Researcher: The target is a xylose isomerase-like TIM barrel domain-containing protein from Acidobacteriota.

Target sequence: MGFSTGALAYADFAEGLRMSRGKGFDAIELSALRASEVDPLLDALETLDLREYAYISFHAPSKFEERDEPAIASRLFERLPSHWPVVLHPDASSDLALWAPFGERLLIENMDKRKAGARTRGELQRVFEALPSAGFCFDIGHARQVDPTMIEARWLLEAFSDRLREIHISEVNTASKHHRLSYGVNLAFKEVADLIPPDVAVILETPVTEAEMLQQAAMALEALGLQAPALSQVA

Starting minibinder sequence: MTAEELVARALAELAASLRVMRRRGYPEEALPEQVDDSLFILADELESLEAAGEDDDEDDPRAYYGPPRR

Predicted starting complex, target first:
């Protein structure tokens, strides 16, 4: 498990990596949430020290101009290491077919309530029909925001368990902003913990201080019914 | 959503969370922490609602990540 650099430090991926370093996290998500963040992050890859992470994903921009999408998709495909998953908000795409070359590396994320689609099992089914090889990034915070009963979360996990590779976890408010986990949101997340595979990658999207990171990671593991010993493998 | 609806929803959710936490035997210290978290999020929601009336920039990174606490 580990953090999103976007949640830790917005566009400052180097600061996000500094905050994450040496805490026993075995995963990181490098976020280029805006199109303008893509090239600086790609250009920095050769200089970043990512050796402590067994799982590294890249979060594609959440919004980009339609005319720029082909170049963004091809640049990510060519420049990212071939084993790194890429997380895509499907509503950001004007043409999902541009992302098909990623195959199972592409992780489709279920969206927040404020989006027009890709929020529910039925809406995501249509996305996977267009991208039959794609994996699934389950955002449990979005799923709770869409349906606080967690029934939709359960339906998403049941329908797409064979595609599931990554979980995004945070507390999402009515404006679709990600916040630190609270005890209350974790009670909701525990309702679906029985459906969480033990080998899934977990990325916290919680904007927290460096001092809060270990406590928030522990809350995320508890909410998902996961064990933490793998995070402390290296002495 | 209006400010009144936001507040009503936030308070209802907080009350439900506190009720379940008490039933499940959470320590007394956890209840005020939940209140603080819920109120921080509500305050940020109210600020987002005011900003939407003037300038809604979905490209702003603060549209996705609330500010950290402490």
């Amino acid at each position: 498990m580990g953090f999103s650099t976007g949640a830790l430090a917005y566009a400052d991926f180097a600061e996000g990596l500094r905050m994450s370093r040496g805490k026993g996290f075995d995963a990181i998500e490098l976020s280029a949430l805006r199109a303008s963040e893509v090239d600086p992050l790609l250009d920095a890859l050769e200089t970043l020290d990512l050796r402590e992470y067994a799982y590294i994903s890249f979060h594609a921009p959440s919004k980009f101009e339609e005319r720029d999408e082909p170049a963004i998709a091809s640049r990510l495909f060519e420049r990212l290491p071939s084993h790194w998953p890429v997380v895509l908000h499907p509503d950001a795409s004007s043409d999902l077919a541009l992302w098909a070359p990623f195959g199972e590396r592409l992780l489709i994320e279920n969206m927040d309530k404020r989006k027009a689609g890709a929020r529910t099992r039925g809406e995501l089914q249509r996305v996977f029909e267009a991208l039959p090889s794609a994996g699934f990034c389950f955002d449990i915070g979005h799923a709770r925001q869409v349906d606080p009963t967690m029934i939709e979360a359960r339906w998403l996990l049941e329908a797409f368990s064979d595609r599931l590779r990554e979980i995004h976890i945070s507390e999402v408010n009515t404006a679709s902003k990600h916040h630190r986990l609270s005890y209350g949101v974790n009670l909701a997340f525990k309702e679906v913990a029985d459906l969480i595979p033990p080998d899934v990658a977990v990325i916290l999207e919680t904007p927290v201080t460096e001092a809060e990171m270990l406590q928030q990671a522990a809350m995320a593991l508890e909410a998902l019914g996961l064990q933490a010993p793998a995070l402390s493998q290296v002495a | 959503m209006t400010a009144e609806e936001l507040v009503a929803r936030a308070l209802a959710e907080l009350a439900a969370s506190l009720r379940v936490m008490r039933r499940r035997g959470y320590p007394e210290e956890a209840l005020p922490e939940q209140v603080d978290d819920s109120l921080f999020i509500l305050a940020d929601e109210l600020e987002s609602l005011e900003a939407a009336g003037e300038d809604d920039d979905e490209d702003d990174p603060r549209a996705y990540y609330g500010p950290p606490r402490r």

Modeller: All structures and binding changes here are computed, with no measurement to confirm them.

Researcher: Would the E13K/R24Y/P61M/Y65D variant bind better or worse than the parent sequence, our best design so far?

Modeller: Far worse, by prediction, with no reliable binding arrangement. The binder's loop residue Tyr65 normally nestles among target Gly6, Ala7, Tyr10, Leu33, His178 and Pro207. A small, charged aspartate probably suits that largely nonpolar site poorly, though the other replacements may contribute.

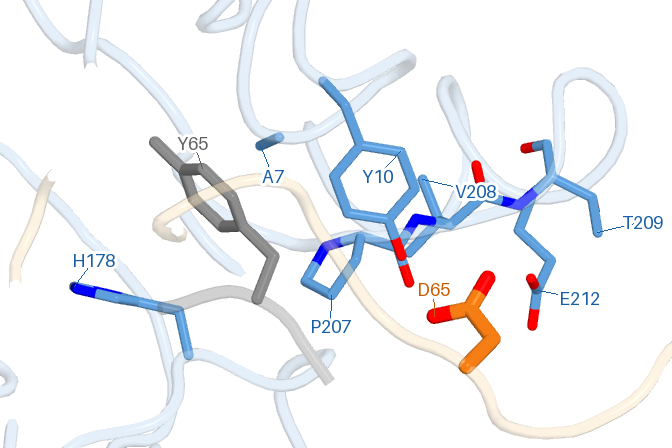
Y65D on the parent's pose near target Ala7, Tyr10, His178 and Pro207, with the old side chain gray, the new orange and target residues blue. Here and below, any dashes link polar atoms that lie close in one sampled model; a bond that most other predictions lack is treated as absent in the text.

Researcher: How does R9M/E58S affect recognition of the target?

Modeller: Predicted recognition suffers. In the binder's first helix, Arg9 only grazes target Thr174, and methionine makes no lasting contact. The binder's Ser58 gains a backbone hydrogen bond to target Arg34, while neighbouring Asp59 stops resting against that arginine. These small exchanges don't clearly explain the decline.

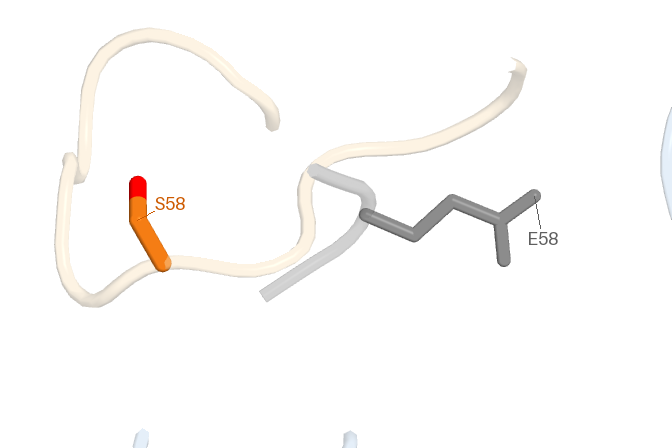
E58S, with the old binder laid onto the new pose and no target residue close enough to draw.

Researcher: How does binding shift, if at all, with D37R/R62N/P68L/R70Y?

Modeller: It shifts sharply downward in the prediction, leaving the binder's placement uncertain. Asp37, in the binder's second helix, forms a salt bridge with target Arg180, so arginine there could turn attraction into repulsion. The three loop replacements may also matter.

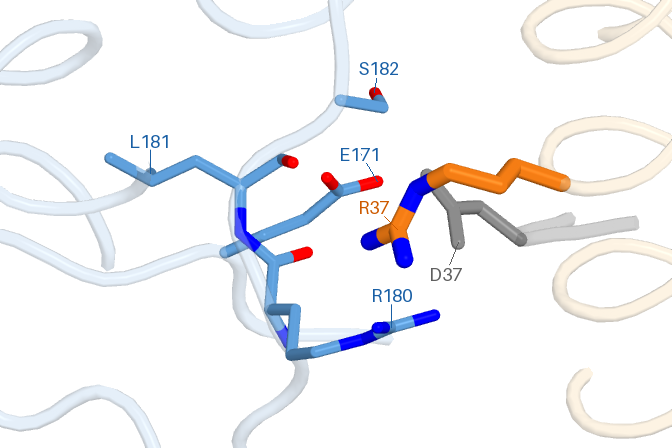
D37R with target Glu171, Arg180, Leu181 and Ser182.

Researcher: Would R9N/V20F/E45A/G66A bind better or worse?

Modeller: Much worse than the parent sequence, by prediction, and no dependable complex emerges. Alanine cannot reproduce the hydrogen bonds from the binder's Glu45 to target Thr174. The binder's Gly66 pairs backbones with target His178, and its Val20 touches target Leu187, so larger residues might crowd either spot.

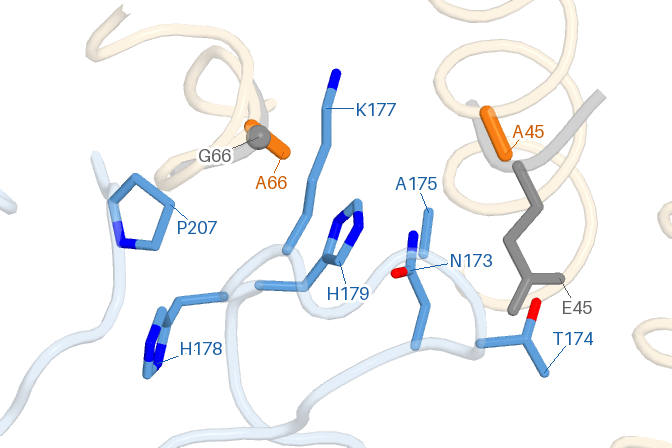
G66A and E45A with target Asn173, Thr174, His178 and His179.

Researcher: What does R24Y/E33K/Q34M/R70K do to recognition?

Modeller: Predicted recognition suffers badly, with no trustworthy pose. On the binder's second helix, E33K reverses a charge paired with target Arg180. Q34M removes an amide that hydrogen-bonds to target Ser182 and the backbone of Tyr183 and Gly184. Either loss is a plausible cause, but neither is isolated.

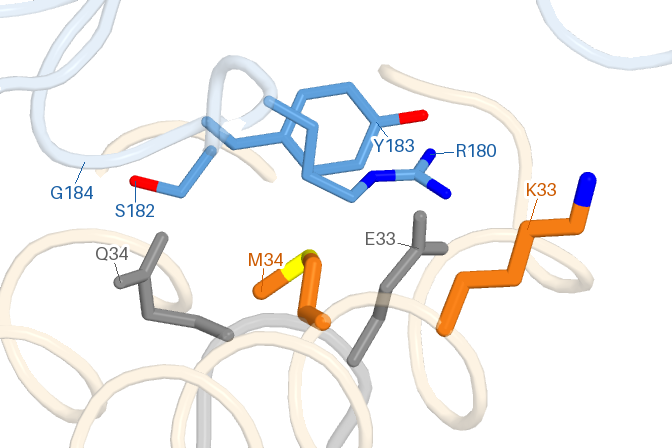
Q34M and E33K with target Arg180, Ser182, Tyr183 and Gly184.

Researcher: Does binding shift with D59W/Y65W?

Modeller: It doesn't shift appreciably in the prediction, so the parent sequence stays. The binder's Trp65 keeps the tyrosine's contacts, reaches target Glu205 and hydrogen-bonds to the target's Gly6 backbone. Its Trp59 trades a backbone bond to target Arg34 for a hydrogen bond to Glu37 and contact with Leu33. The site around binder position 65 apparently accepts another large aromatic ring.

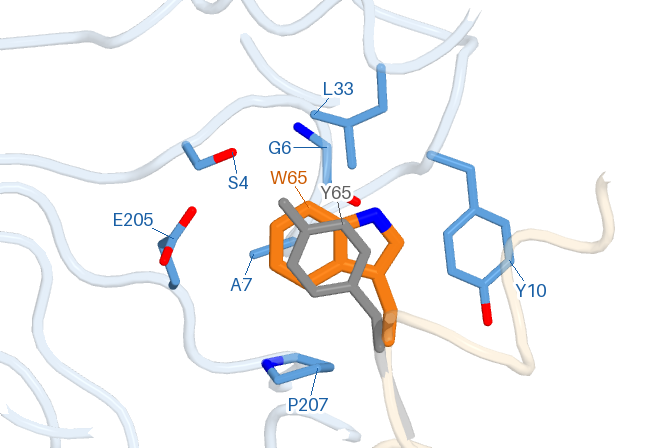
Y65W with target Gly6, Ala7, Tyr10, Leu33, Glu205 and Pro207.

Researcher: Would E45A/D60P bind better or worse?

Modeller: Far worse, the prediction says, without a convincing placement. The binder's Asp60 only brushes target Arg34, whereas its Glu45 bonds to both the side chain and backbone of target Thr174. That makes E45A the natural suspect, although proline could also distort the loop.

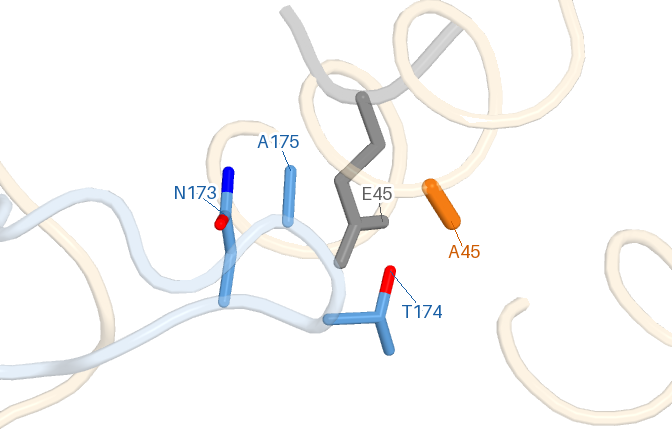
E45A on the parent's pose, with target Asn173, Thr174 and Ala175.

Researcher: Can you help me understand how S17T/P68R affects recognition?

Modeller: Predicted recognition improves, and this becomes the parent sequence. Near the binder's tail, Pro68 touches only target Val208, but arginine also lies along Pro207 and hydrogen-bonds to the Leu8 backbone. The binder's Tyr64 gains a hydrogen bond to target Glu205. Its Thr17, like the serine before it, is marginal to the interface, so arginine's reach seems the likelier explanation.

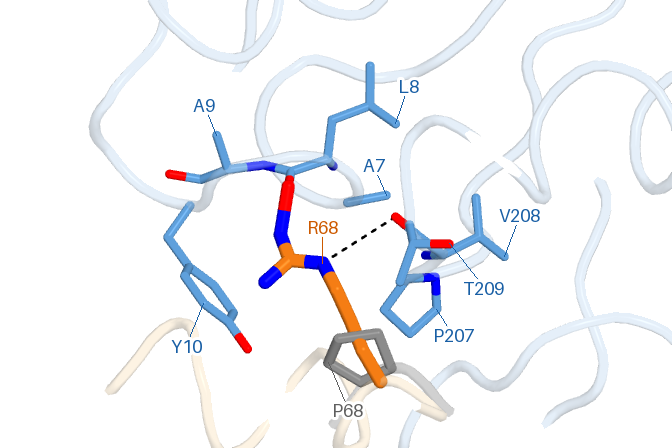
P68R with target Leu8, Pro207, Val208 and Thr209.

Researcher: How does binding shift with T17S/R24L/S48D/R68P?

Modeller: It shifts downward, as modelled. Restoring the binder's Pro68 gives up the contacts with target Leu8 and Pro207, and its Leu24 scarcely reaches target Leu187, which arginine lay against. The binder's Asp48 turns a hydrogen bond with target Lys177 into a salt bridge, apparently too little to compensate.

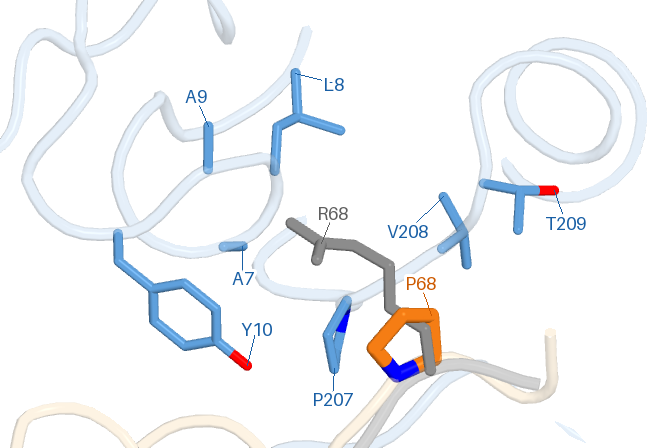
R68P with target Leu8, Pro207, Val208 and Thr209.

Researcher: Would F40M/D57N bind better or worse?

Modeller: Far worse than the parent sequence, by prediction. Phe40, in the binder's second helix, rests against target His179, and methionine hardly reaches it. Binder position 57 has no lasting contact either way. The binder moves, and its Pro61 leaves target Tyr10 and Arg34. Perhaps the flat ring helps hold the helix in place.

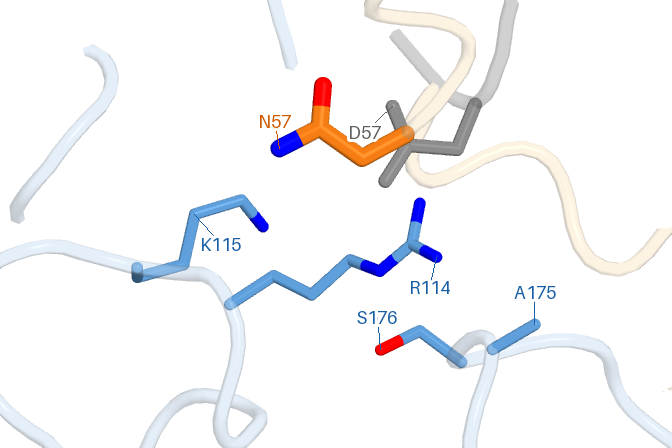
D57N with target Arg114, Lys115, Ala175 and Ser176.

Researcher: What is the effect of A30Y/R68Y on recognition?

Modeller: Recognition suffers greatly in the prediction. The binder's Tyr30 still touches target Tyr183, as alanine does, but its Tyr68 keeps none of arginine's contacts. The pose changes, and the binder's Tyr64 loses its backbone pairing with target His178. A rigid ring seems a poor substitute for the long, flexible arginine, though extra bulk at position 30 may contribute.

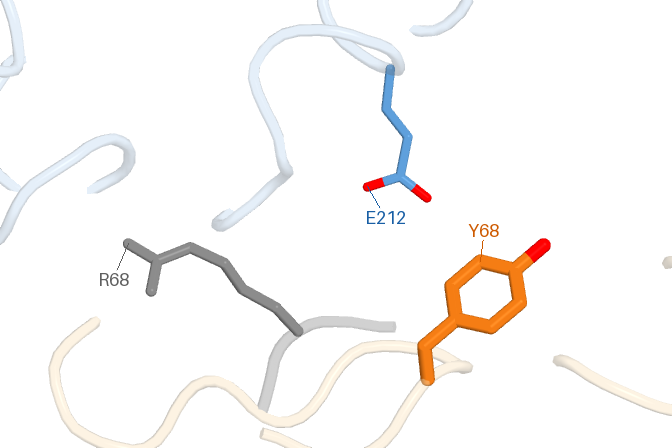
R68Y with target Glu212, the old binder laid onto the new pose.

Researcher: Is there any shift with Y26D/E33V/R62K/R68D?

Modeller: Predicted binding drops steeply, and the pose is unresolved. The binder's Tyr26, between its helices, covers target Tyr183 and Leu187, a hydrophobic patch ill suited to aspartate. Aspartate at binder position 68 also lacks arginine's reach and hydrogen-bond donors. The separate effects can't be untangled.

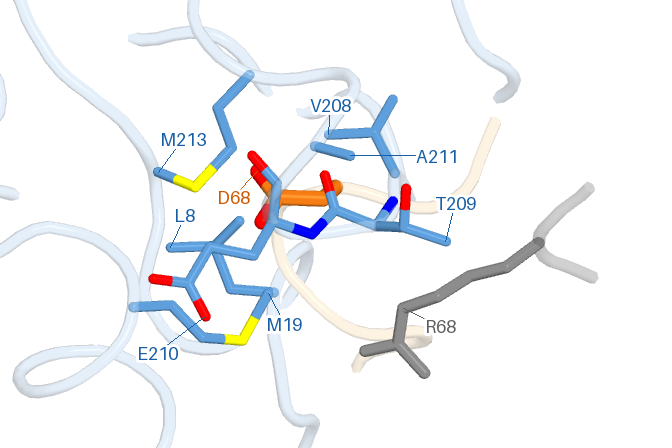
R68D on the parent's pose, with target Leu8, Val208, Thr209 and Glu210.

Researcher: Would Q34H/D44Q bind better or worse?

Modeller: It is predicted to bind much worse. The binder's His34 loses glutamine's hydrogen bonds to target Ser182, Tyr183 and Gly184. Its Gln44 still touches target His179 but gives up aspartate's salt bridge to Lys177 and hydrogen bonds to Asn173 and His179. The binder's Ser48 releases that lysine too. These polar sites seem to need particular shapes and charges.

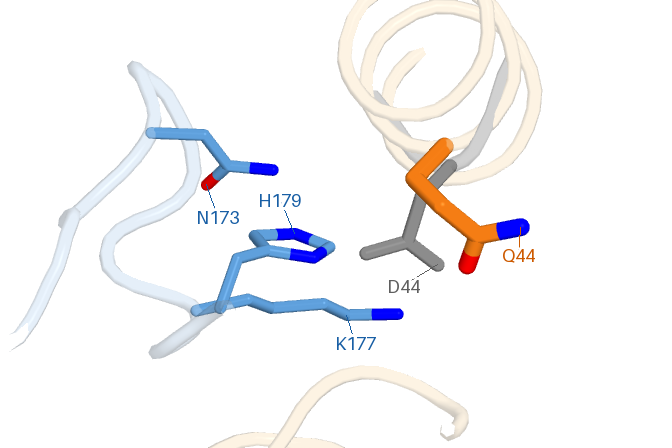
D44Q with target Asn173, Lys177 and His179.

Researcher: How does F40E/Y65L affect recognition?

Modeller: Modelled recognition suffers. The binder's Glu40 makes only glancing contact with target His179, and its Leu65 doesn't engage the site tyrosine fills. The binder repositions, and its Asp44 loses the salt bridge to target Lys177. Since tryptophan keeps the contacts at position 65, hydrophobicity alone may be insufficient there.

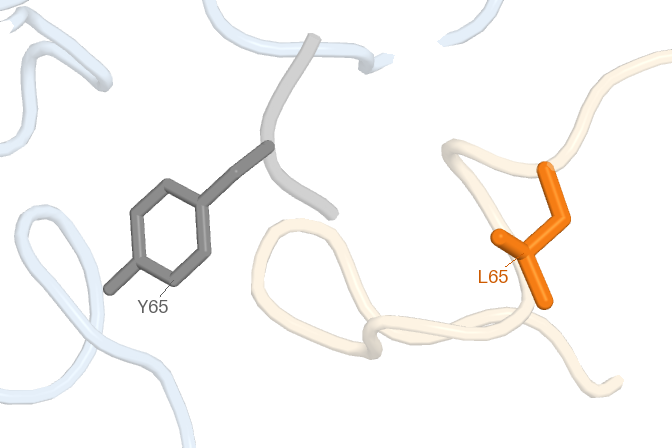
Y65L, with the old binder laid onto the new pose and no target residue near enough to draw.

Researcher: Which way, if any, does binding shift with E45N/E54N/D57S/E58S?

Modeller: Downward, according to the prediction. The binder's shorter Asn45 hydrogen-bonds to target Asn173 but no longer holds Thr174. Its Ser57 gains a backbone bond to target Lys63, while its Tyr64 gains Ser62 and loses side-chain contact with His89 and His178. As with alanine at position 45, losing the Thr174 bonds may matter.

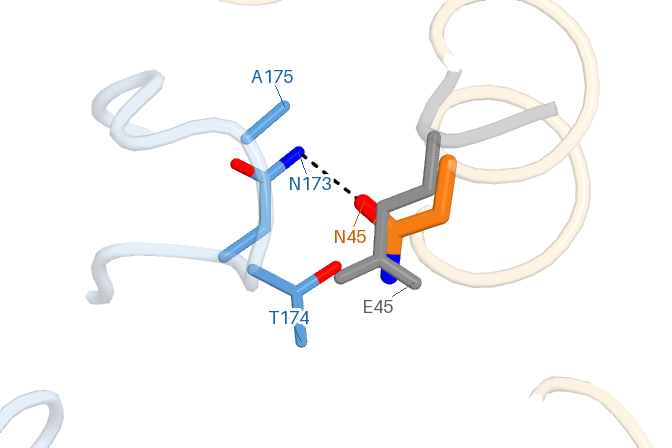
E45N with target Asn173, Thr174 and Ala175.

Researcher: Would E33L/E58N bind better or worse?

Modeller: Worse than the parent sequence, by prediction. The binder's Leu33 keeps the contact with target Tyr183. Its Asn58 removes a negative charge near target Asp91 and touches Arg114 and Ser176, while its Pro61 leaves target Arg34. The contacts offer no clear explanation, though leucine cannot make the salt bridge to target Arg180 seen in the starting design.

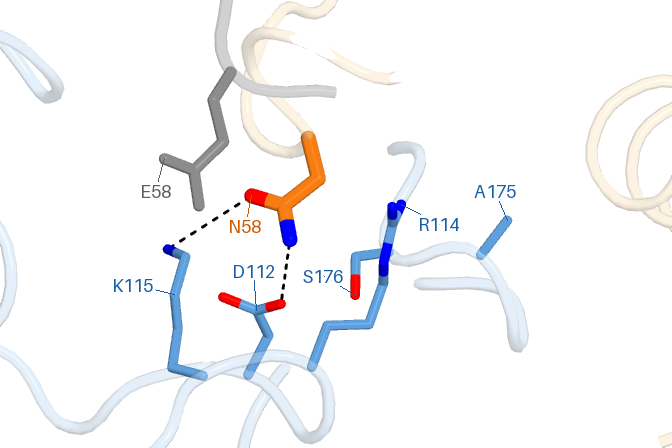
E58N with target Asp112, Arg114 and Ser176, the old binder laid onto the new pose.

Researcher: What does P32R/S38T/I41V/D56E do to recognition?

Modeller: Predicted recognition improves, making this the parent sequence. The binder's Val41 keeps isoleucine's contact with target His179 but loses Glu171, and the other three positions have no lasting target contact before or after. The binder's Gln34 even loses its bond to target Ser182, so contacts don't explain the gain. Removing proline might steady the second helix, but that is conjecture.

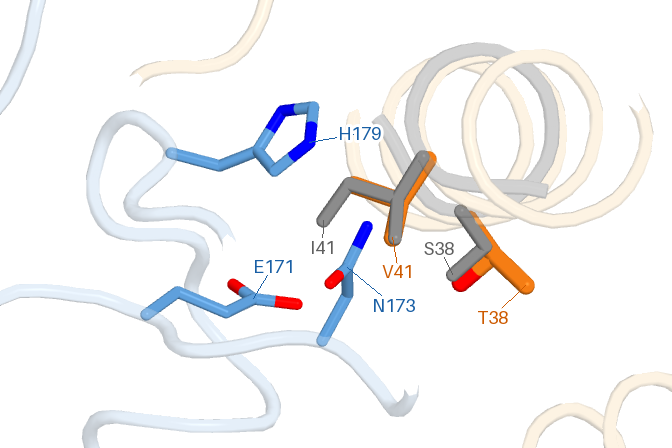
I41V and S38T with target Glu171, Asn173 and His179.

Researcher: And does binding shift with A30S/E58I?

Modeller: Predicted binding stays about level, so neither replacement is kept. The binder's Ser30 is small enough to sit against target Tyr183 as alanine does. Its Ile58 exchanges glutamate's salt bridge with target Lys63 for simple contact, suggesting that this bridge is dispensable.

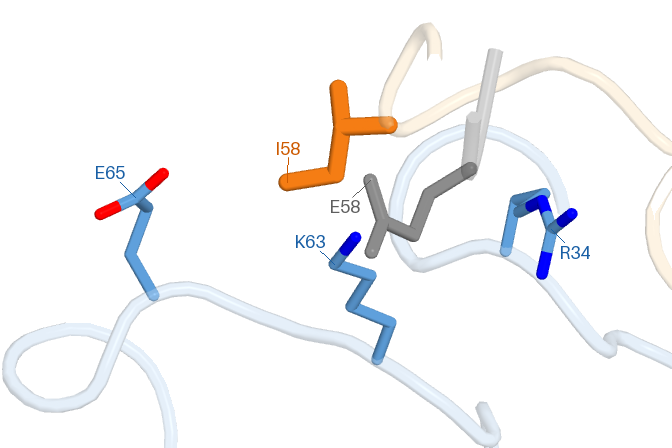
E58I with target Arg34, Lys63 and Glu65.

Researcher: Which design comes out best overall?

Modeller: The one carrying S17T/P32R/S38T/I41V/D56E/P68R. It is predicted to bind far better than the start, with a confidently modelled interface.

Final sequence: MTAEELVARALAELAATLRVMRRRGYPEEALREQVDDTLFVLADELESLEAAGEDEDEDDPRAYYGPRRR

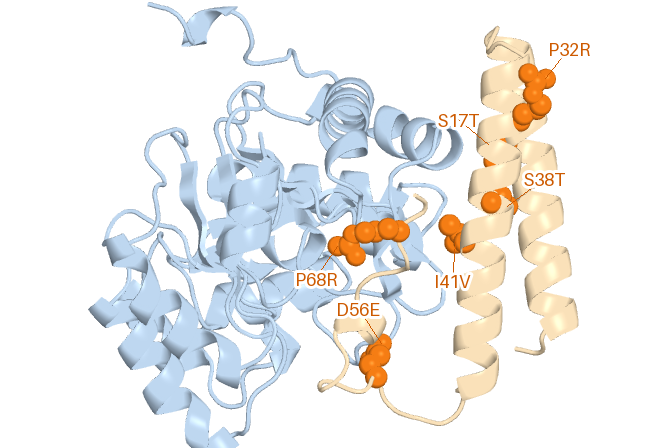
The final complex, with the target pale blue, the binder pale orange and side chains that differ from the start as orange spheres.

Researcher: What does this target want from a binder?

Modeller: The predictions favor a helix with well-placed polar groups. The binder's Glu33 and Asp37 pair with target Arg180, Asp44 with Lys177, and Glu45 with Thr174, while its Gln34 bonds to the target backbone at Tyr183 and Gly184. The binder's Phe40 and Val41 cover target His179, and its Val20, Met21, Arg24, Tyr26 and small residue at 30 cover target Tyr183 and Leu187.

In the binder's final loop, they favor a large aromatic at 65, backbone pairing from Tyr64 and Gly66 to target His178, and arginine at 68 reaching target Leu8 and Pro207 through Thr209.

They argue against reversing or removing the helix's interface charges, shortening Glu45, replacing Gln34, or giving up the rings at binder positions 26, 40 and 65. Because every variant combines replacements, each of these preferences remains an inference.